# Side-chain changes in a minibinder against a GntR family regulator

The target was a GntR family transcriptional regulator from Bacillota.

Target sequence: MILETGKKLTSKRLYQILKEEIIKLHLRPGLSISEKGISEKFDVSRTPVREAFLLLSQEGLLDVYPQKGTFVSLIDLDAVEEARFLREHVERAVVKLACNEFPEEKMFFLEMNLKVQKMCMDKNDYTGFFQADEEFHKTIFEGCNKKRNLGYNLSS

Starting binder sequence: MAYEKPKELIEEAKELVEEAMKKLGGKKVKRLSYEEQQKLDDEEEKKYIEKIRLEYPLYIIDVLLDGLKERKEENQ

In silico complex, binder last:
Amino acid sequence: MILETGKKLTSKRLYQILKEEIIKLHLRPGLSISEKGISEKFDVSRTPVREAFLLLSQEGLLDVYPQKGTFVSLIDLDAVEEARFLREHVERAVVKLACNEFPEEKMFFLEMNLKVQKMCMDKNDYTGFFQADEEFHKTIFEGCNKKRNLGYNLSS
Amino acid sequence: MAYEKPKELIEEAKELVEEAMKKLGGKKVKRLSYEEQQKLDDEEEKKYIEKIRLEYPLYIIDVLLDGLKERKEENQ
């Protein structure tokens, strides 16, 4: 459940959340999802869910089959990789330009995170592995960007 | 140095991802069409999805290591 600000979720915010879940494969290709199920999970009415589903379907991320339901589209890896391209260039720039002094507390979190990744691998828990991987990269990004913004100090 | 420690941890993360890829039968996922994906049984589909997911962490790790290398070269 995502209640990041305590505000009611808009259709655009819900669309962004679901799109990210699909691209990261947390919502697996072929998975059946419903307006009711998502409405209940996020505690919103069906109208913003229906709008989000429409947007996702227009982008080819959901397949709507009348009388059969709505399914996460089968994978088009080229489209997924194209959507990630810009994010990756930003992350490279942050590491290159800003990672001069990395906070000790975040170093500790990285070390513990790797132990979690190893444990997940030993148990063949790939869902947990990918969640820990996301936190690993987030921690690096935040540690290199000390003020939690994308402002870079090019003069340093 | 402060940035050298994160580099060691990033390299360790790379080893874990490479180990995961090896357990799933190799490094690169052959791209499948929608029709080919629909023909996979449940076990084959799970393995395919997991291998696809590993390609992104590996690429990002290499991006981070390249950034750290460029920073070191600029500071020599």

All structures and effects on binding were computed rather than measured, and are plausible estimates at best.

(1) Due to K23I, the predicted interaction was undermined, and the starting sequence remained the working design. Lys23, in the binder's first helix, had made hydrogen bonds to the target's Asn124 and to the backbone of its Met121. The mutant could not be placed reliably on the target. An isoleucine side chain cannot donate hydrogen bonds, so the loss of these polar links was a likely cause.

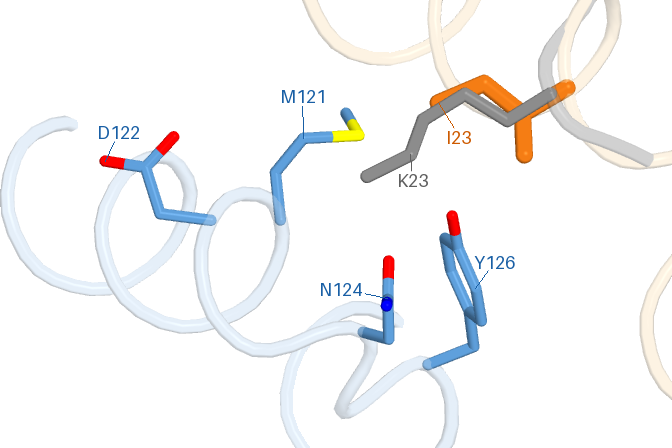
K23I, with the old side chain in gray, the new one in orange, and target residues Met121, Asp122, Asn124 and Tyr126 in blue. Only one of the repeated predictions is pictured each time, with dashes for its possible hydrogen bonds; the discussion ignores those that don't recur across predictions.

(2) According to the prediction, E12V/R31E made the binder far worse at holding the target, and the pair was dropped. Glu12 in the first helix had rested against target Leu114, while Arg31, in a binder loop, had touched target Leu77 and formed a salt bridge with Glu81. No dependable complex emerged. A glutamate facing Glu81 may have been repelled, but the effects of the two changes could not be separated.

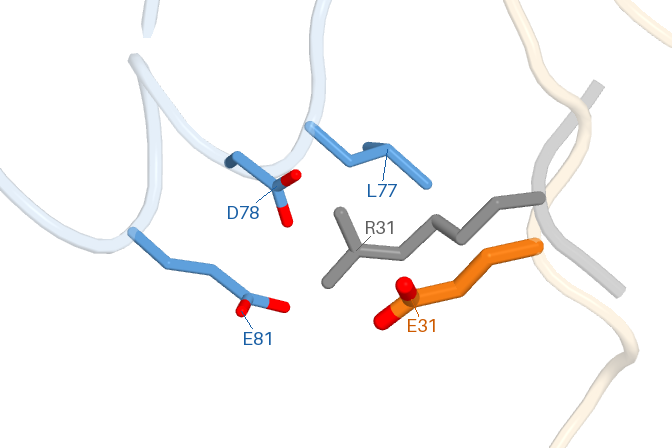
R31E near target Leu77, Asp78 and Glu81, with the mutant laid onto the earlier design's pose.

(3) Judged against the working design, L16F/R53E conferred greatly diminished predicted binding and was not kept. Binder Leu16 had lain against target Lys118, and Arg53, in the binder's third helix, against target Phe130. The mutant's position was too uncertain to reveal new contacts. The bulkier ring at 16, the glutamate at 53, or both together could have been responsible.

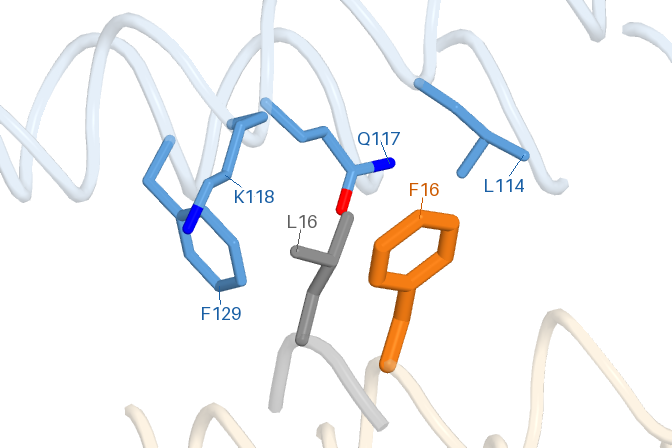
L16F near target Leu114, Gln117, Lys118 and Phe129, with the mutant laid onto the earlier design's pose.

(4) Due to E50N, the modelled interaction was reinforced, and the change entered the working design. Asn50 in the third helix leaned on target Tyr126, as the glutamate had. Elsewhere, binder Glu19 no longer sat close to the like charge of target Asp122, and binder Ile60 lost touch with target Glu88. A neutral amide may have suited the aromatic neighbor better, being less costly to shield from water than a carboxylate, although the contacts did not settle this.

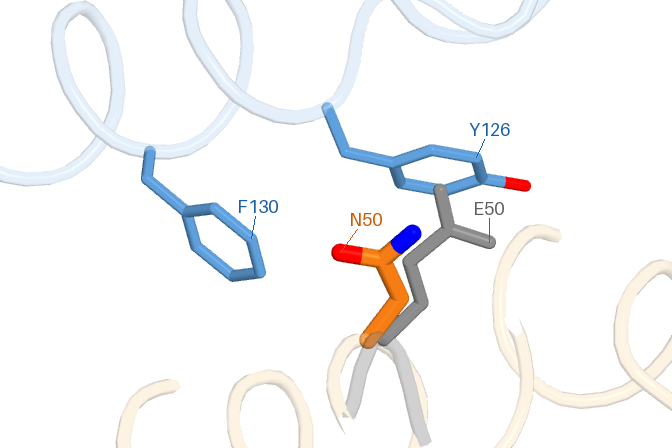
E50N beside target Tyr126 and Phe130.

(5) According to the prediction, L9Q/E70D left the binder far worse at holding the target, and neither change was retained. Leu9 in the first helix had nestled among target Met107, Leu110, Glu111 and Leu114. Glu70 in the third had formed salt bridges with target Arg92 and Lys96. The mutant had no trustworthy placement. Putting a polar amide into a largely hydrophobic patch seemed the likelier fault, though the shorter acid at 70 was not tested alone.

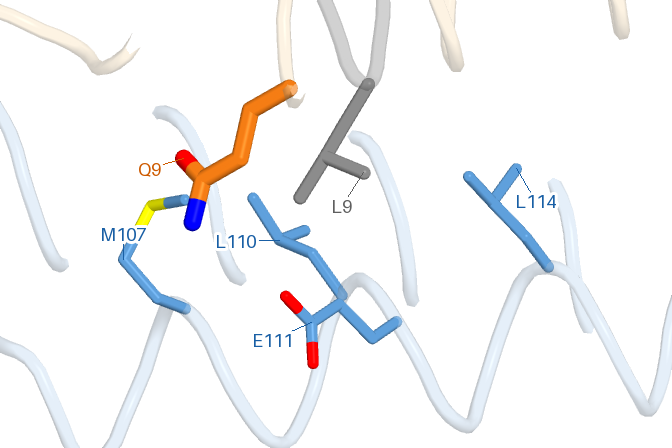
L9Q among target Met107, Leu110, Glu111 and Leu114, with the mutant laid onto the earlier design's pose.

(6) Compared with the working design, P6L conferred greatly improved predicted binding and was carried forward with E50N. Pro6, early in the first helix, had contacted target Phe102 and Met107. Leucine kept both and extended to Ala98 and Cys99. Binder Tyr3, Lys5 and Leu64 also gained contact with target Cys99, Glu111 and Glu91, respectively, while binder Arg31 lost a salt bridge to target Asp78 and binder Ile49 parted from target Ile75. The longer side chain probably filled a hydrophobic recess more completely, and removing proline may also have steadied the helix.

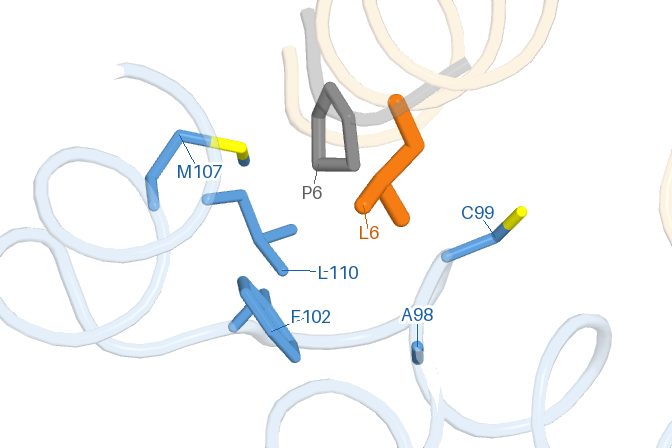
P6L among target Ala98, Cys99, Phe102, Met107 and Leu110.

(7) With L16I, the predicted interaction was essentially undisturbed, and the working design kept leucine. Leu16 had by then been touching target Leu114, Lys118 and Met121. Isoleucine preserved these contacts and added Gln117, while binder Glu19 drew away from target Met121. The site apparently accepted an aliphatic group of this size with either branching pattern.

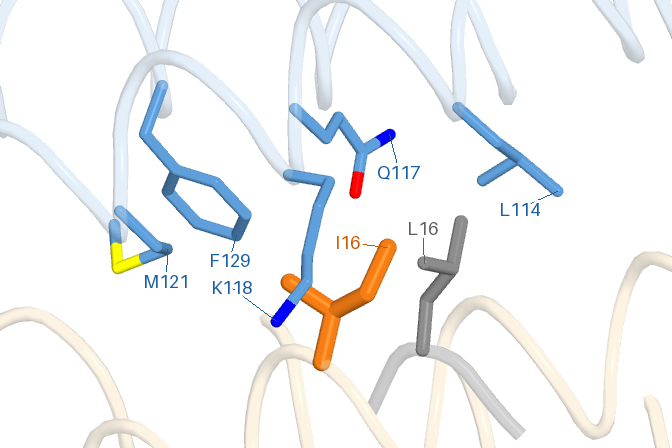
L16I beside target Leu114, Gln117, Lys118, Met121 and Phe129.

(8) In the prediction, L64I/E70K made the binder far worse at holding the target, and the pair was set aside. Leu64 in the third helix had fitted against target Glu91, Val95 and His137, whereas isoleucine only grazed His137. Glu70 had paired with target Arg92 and Lys96, whereas lysine found no lasting partner. The binder shifted, losing the contacts of its Leu6 and Tyr56 with target Ala98 and Arg87, and the hydrogen bond from its Tyr59 to target Glu88. Branching nearer the backbone at 64 and charge repulsion at 70 were both plausible causes, and neither was isolated.

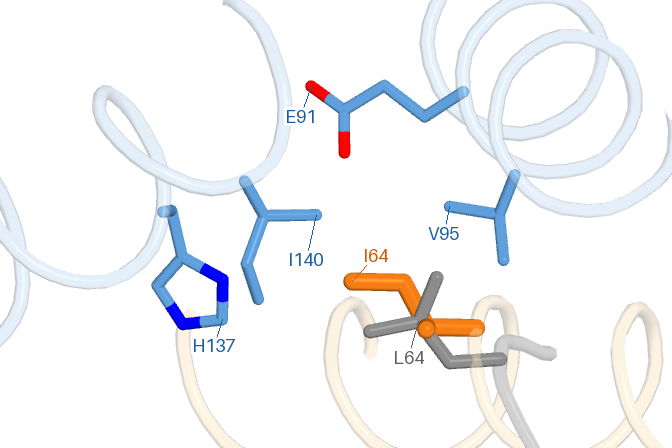
L64I among target Glu91, Val95, His137 and Ile140.

(9) Judged against the working design, R53D conferred no appreciable change in predicted binding, and arginine stayed. Arg53 had touched target Leu25 and Phe130, and aspartate retained only Phe130. The binder settled differently, bringing its Leu16 against target Phe129 and its Tyr34 against target Lys41. These gains may have offset the loss. The result suggested that a negative charge at 53 was not enough to explain the outcome of L16F/R53E.

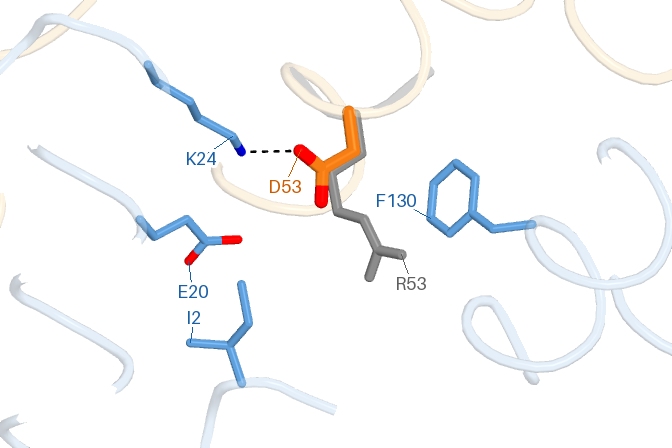
R53D with target Ile2, Glu20, Lys24 and Phe130, the old binder being laid onto the new pose.

(10) Due to V17K/R71F, the computed interaction was reinforced, and both changes joined the working design. Val17 in the first helix had touched only target Phe129. Lysine kept that contact and added a hydrogen bond to Gln117 and a salt bridge to Asp133, its long hydrocarbon stem allowing it to pack while its charged tip reached polar partners. Late in the third helix, Phe71 lay against target Lys96 and Cys99 as arginine had, but gave up hydrogen bonds to Asn100 and the Lys96 backbone. Binder Leu54 and Pro57 lost contact with target Phe129 and Asp133, respectively. The new polar links offered one explanation and a hydrophobic ring over Cys99 another, so the credit belonged to the pair.

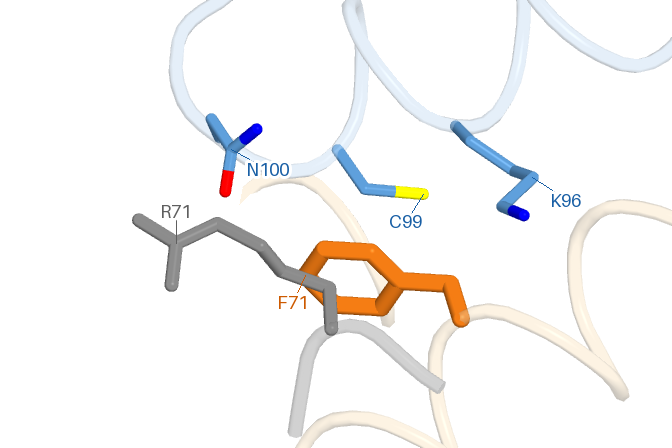
R71F beside target Lys96, Cys99 and Asn100.

(11) According to the prediction, I61L made the binder no better or worse at holding the target, and it was not adopted. Ile61 in the third helix had only brushed target Phe136 and His137. Leucine sat more firmly against His137, but binder Ile10 lost contact with target Ile140. One small packing gain seemed to have been traded for one small loss.

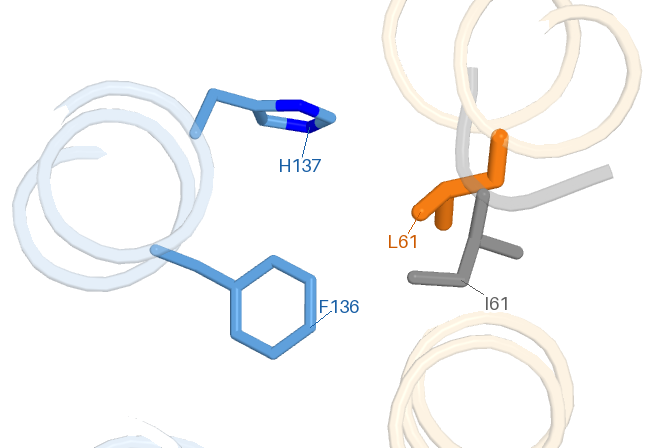
I61L beside target Phe136 and His137.

(12) Relative to the working design, K5I conferred about the same predicted binding, so lysine remained. Lys5 in the first helix had lain along target Met107 and Glu111, forming a salt bridge with the latter. Isoleucine kept only Met107, and binder Ile10 again parted from target Ile140. The salt bridge appeared to contribute little, as is common when water competes for both charges.

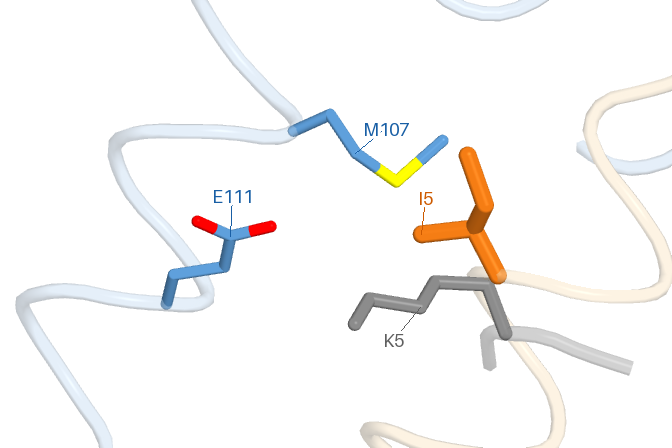
K5I beside target Met107 and Glu111.

(13) With R31K, the modelled interaction was undisturbed, and the working design stood. Arg31 in the binder's loop no longer had its original partners and instead lay near the like charge of target Arg28. Lysine kept the positive charge and made no persistent contact, suggesting that this position offered little support in this arrangement.

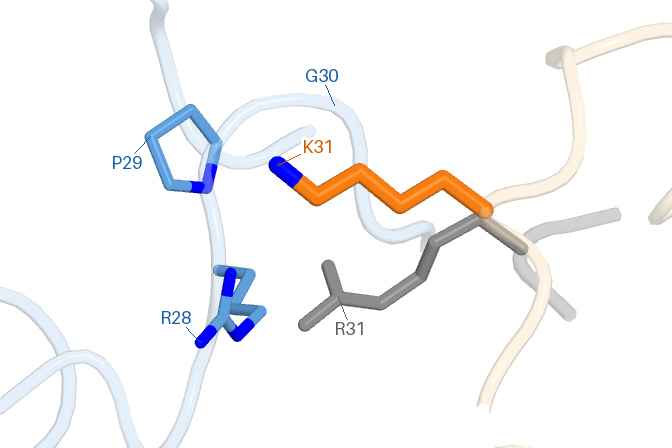
R31K near target Arg28, Pro29 and Gly30.

(14) By the prediction, Y34R left the binder about equally able to hold the target, and tyrosine was retained. Tyr34 in the second helix had rested on target Phe71, whereas arginine merely skimmed target Val64. Since the aromatic contact could be surrendered without evident cost, it was probably peripheral.

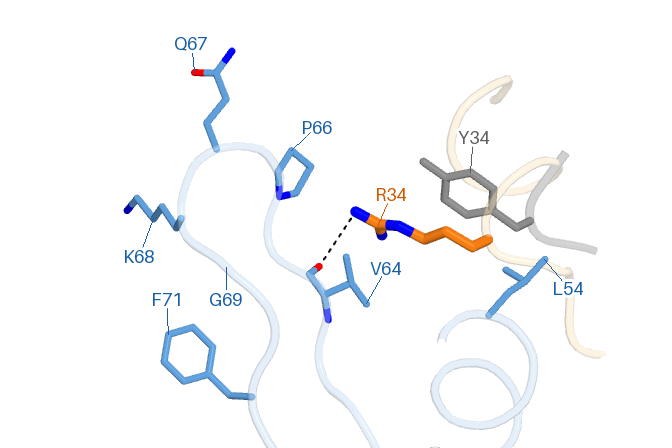
Y34R near target Val64, Pro66, Lys68 and Phe71.

(15) Judged against the working design, E70L conferred no real change in predicted binding and was not carried forward. Glu70 had both lain against target Arg92 and Lys96 and formed salt bridges with them. Leucine kept the packing without the charge, presumably by using the hydrocarbon portions of those long side chains. Loss of these salt bridges alone was therefore unlikely to explain the earlier double mutants containing E70D or E70K.

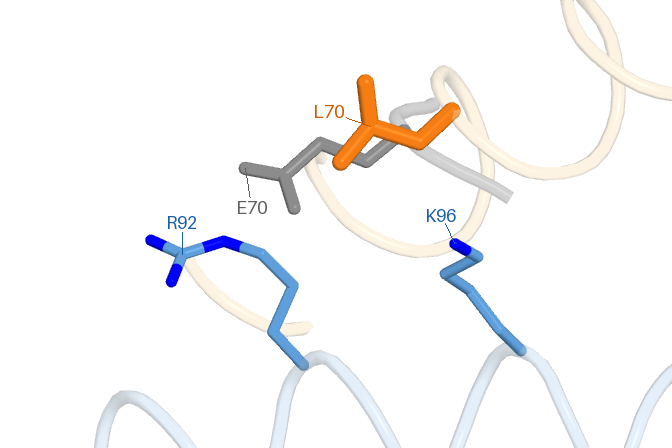
E70L beside target Arg92 and Lys96.

(16) With Q37T, the computed interaction was much as before, and glutamine stayed. Gln37 in the second helix had made only glancing contact with target Ser32, and the shorter threonine made none that lasted. Binder Tyr34 also left target Phe71, a further hint that this helix bore little of the load.

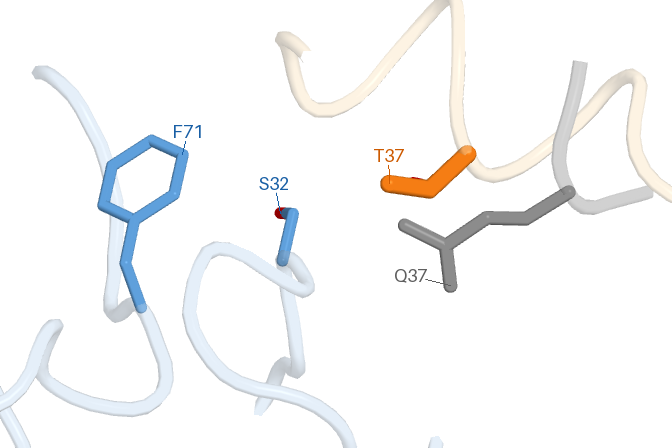
Q37T near target Ser32 and Phe71.

(17) According to the prediction, E19I made the binder neither better nor worse at holding the target, and the working design was unchanged. Glu19 in the first helix had formed a salt bridge with target Lys118 and touched Met121, but had also sat near the negative Asp122. Isoleucine engaged none of them consistently, and binder Tyr34 again lost target Phe71. Removing an attraction together with a repulsion may have left the balance even.

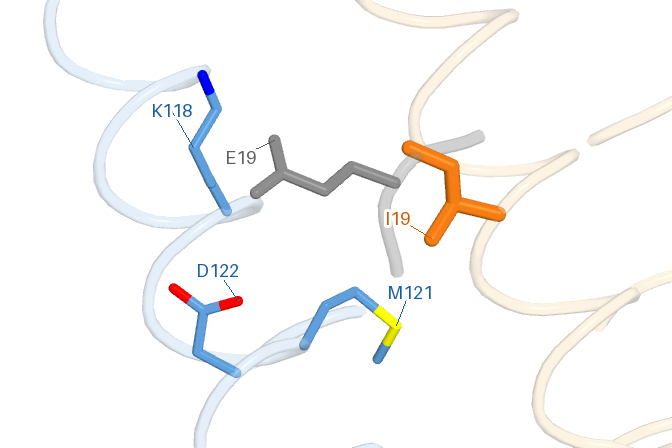
E19I near target Lys118, Met121 and Asp122.

The best design overall was mutant 10, which carried P6L/V17K/E50N/R71F and was predicted to bind far better than the starting sequence, with a confidently modelled interface.

Final binder sequence: MAYEKLKELIEEAKELKEEAMKKLGGKKVKRLSYEEQQKLDDEEEKKYINKIRLEYPLYIIDVLLDGLKEFKEENQ

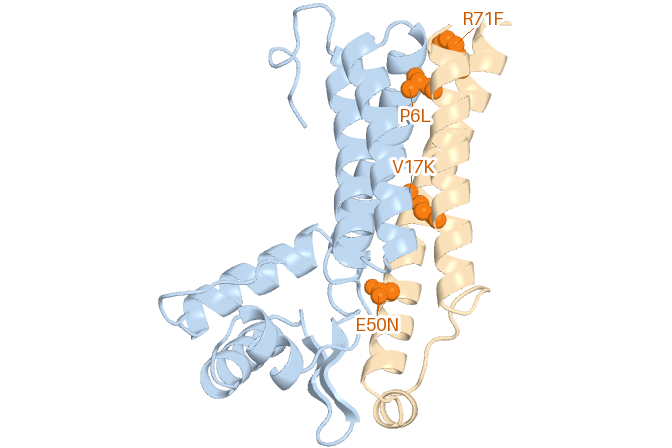
The whole final complex, with the target in pale blue, the binder in pale orange, and side chains that differ from the start as orange spheres.

The predictions favored a binder that gripped this target through its first and third helices. In the first, they favored leucine at 6 to cover target Ala98, Cys99, Phe102 and Met107, alongside aliphatic residues at 9, 10 and 16. In the third, binder Tyr56, Tyr59, Ile60, Val63, Leu64 and Leu68 lined the target helix running from Arg84 to Val95, although most of these were never varied. Neutral asparagine was preferred to glutamate at 50, beside target Tyr126.

Among the polar contacts, the predictions favored a hydrogen bond donor at 23, facing target Met121 and Asn124. Lysine at 17, reaching target Gln117 and Asp133, was favored in combination with phenylalanine at 71. Salt bridges from binder positions 5, 19 and 70 were individually dispensable, and the single changes at 31, 34, 37, 53 and 61 made little difference.

The predictions argued against proline at 6 and isoleucine at 23. With less certainty, because each was tested beside another change, they also argued against a polar residue at 9, an aromatic ring at 16, an acid at 31, a β-branched side chain at 64, and a positive charge at 70 facing target Arg92 and Lys96.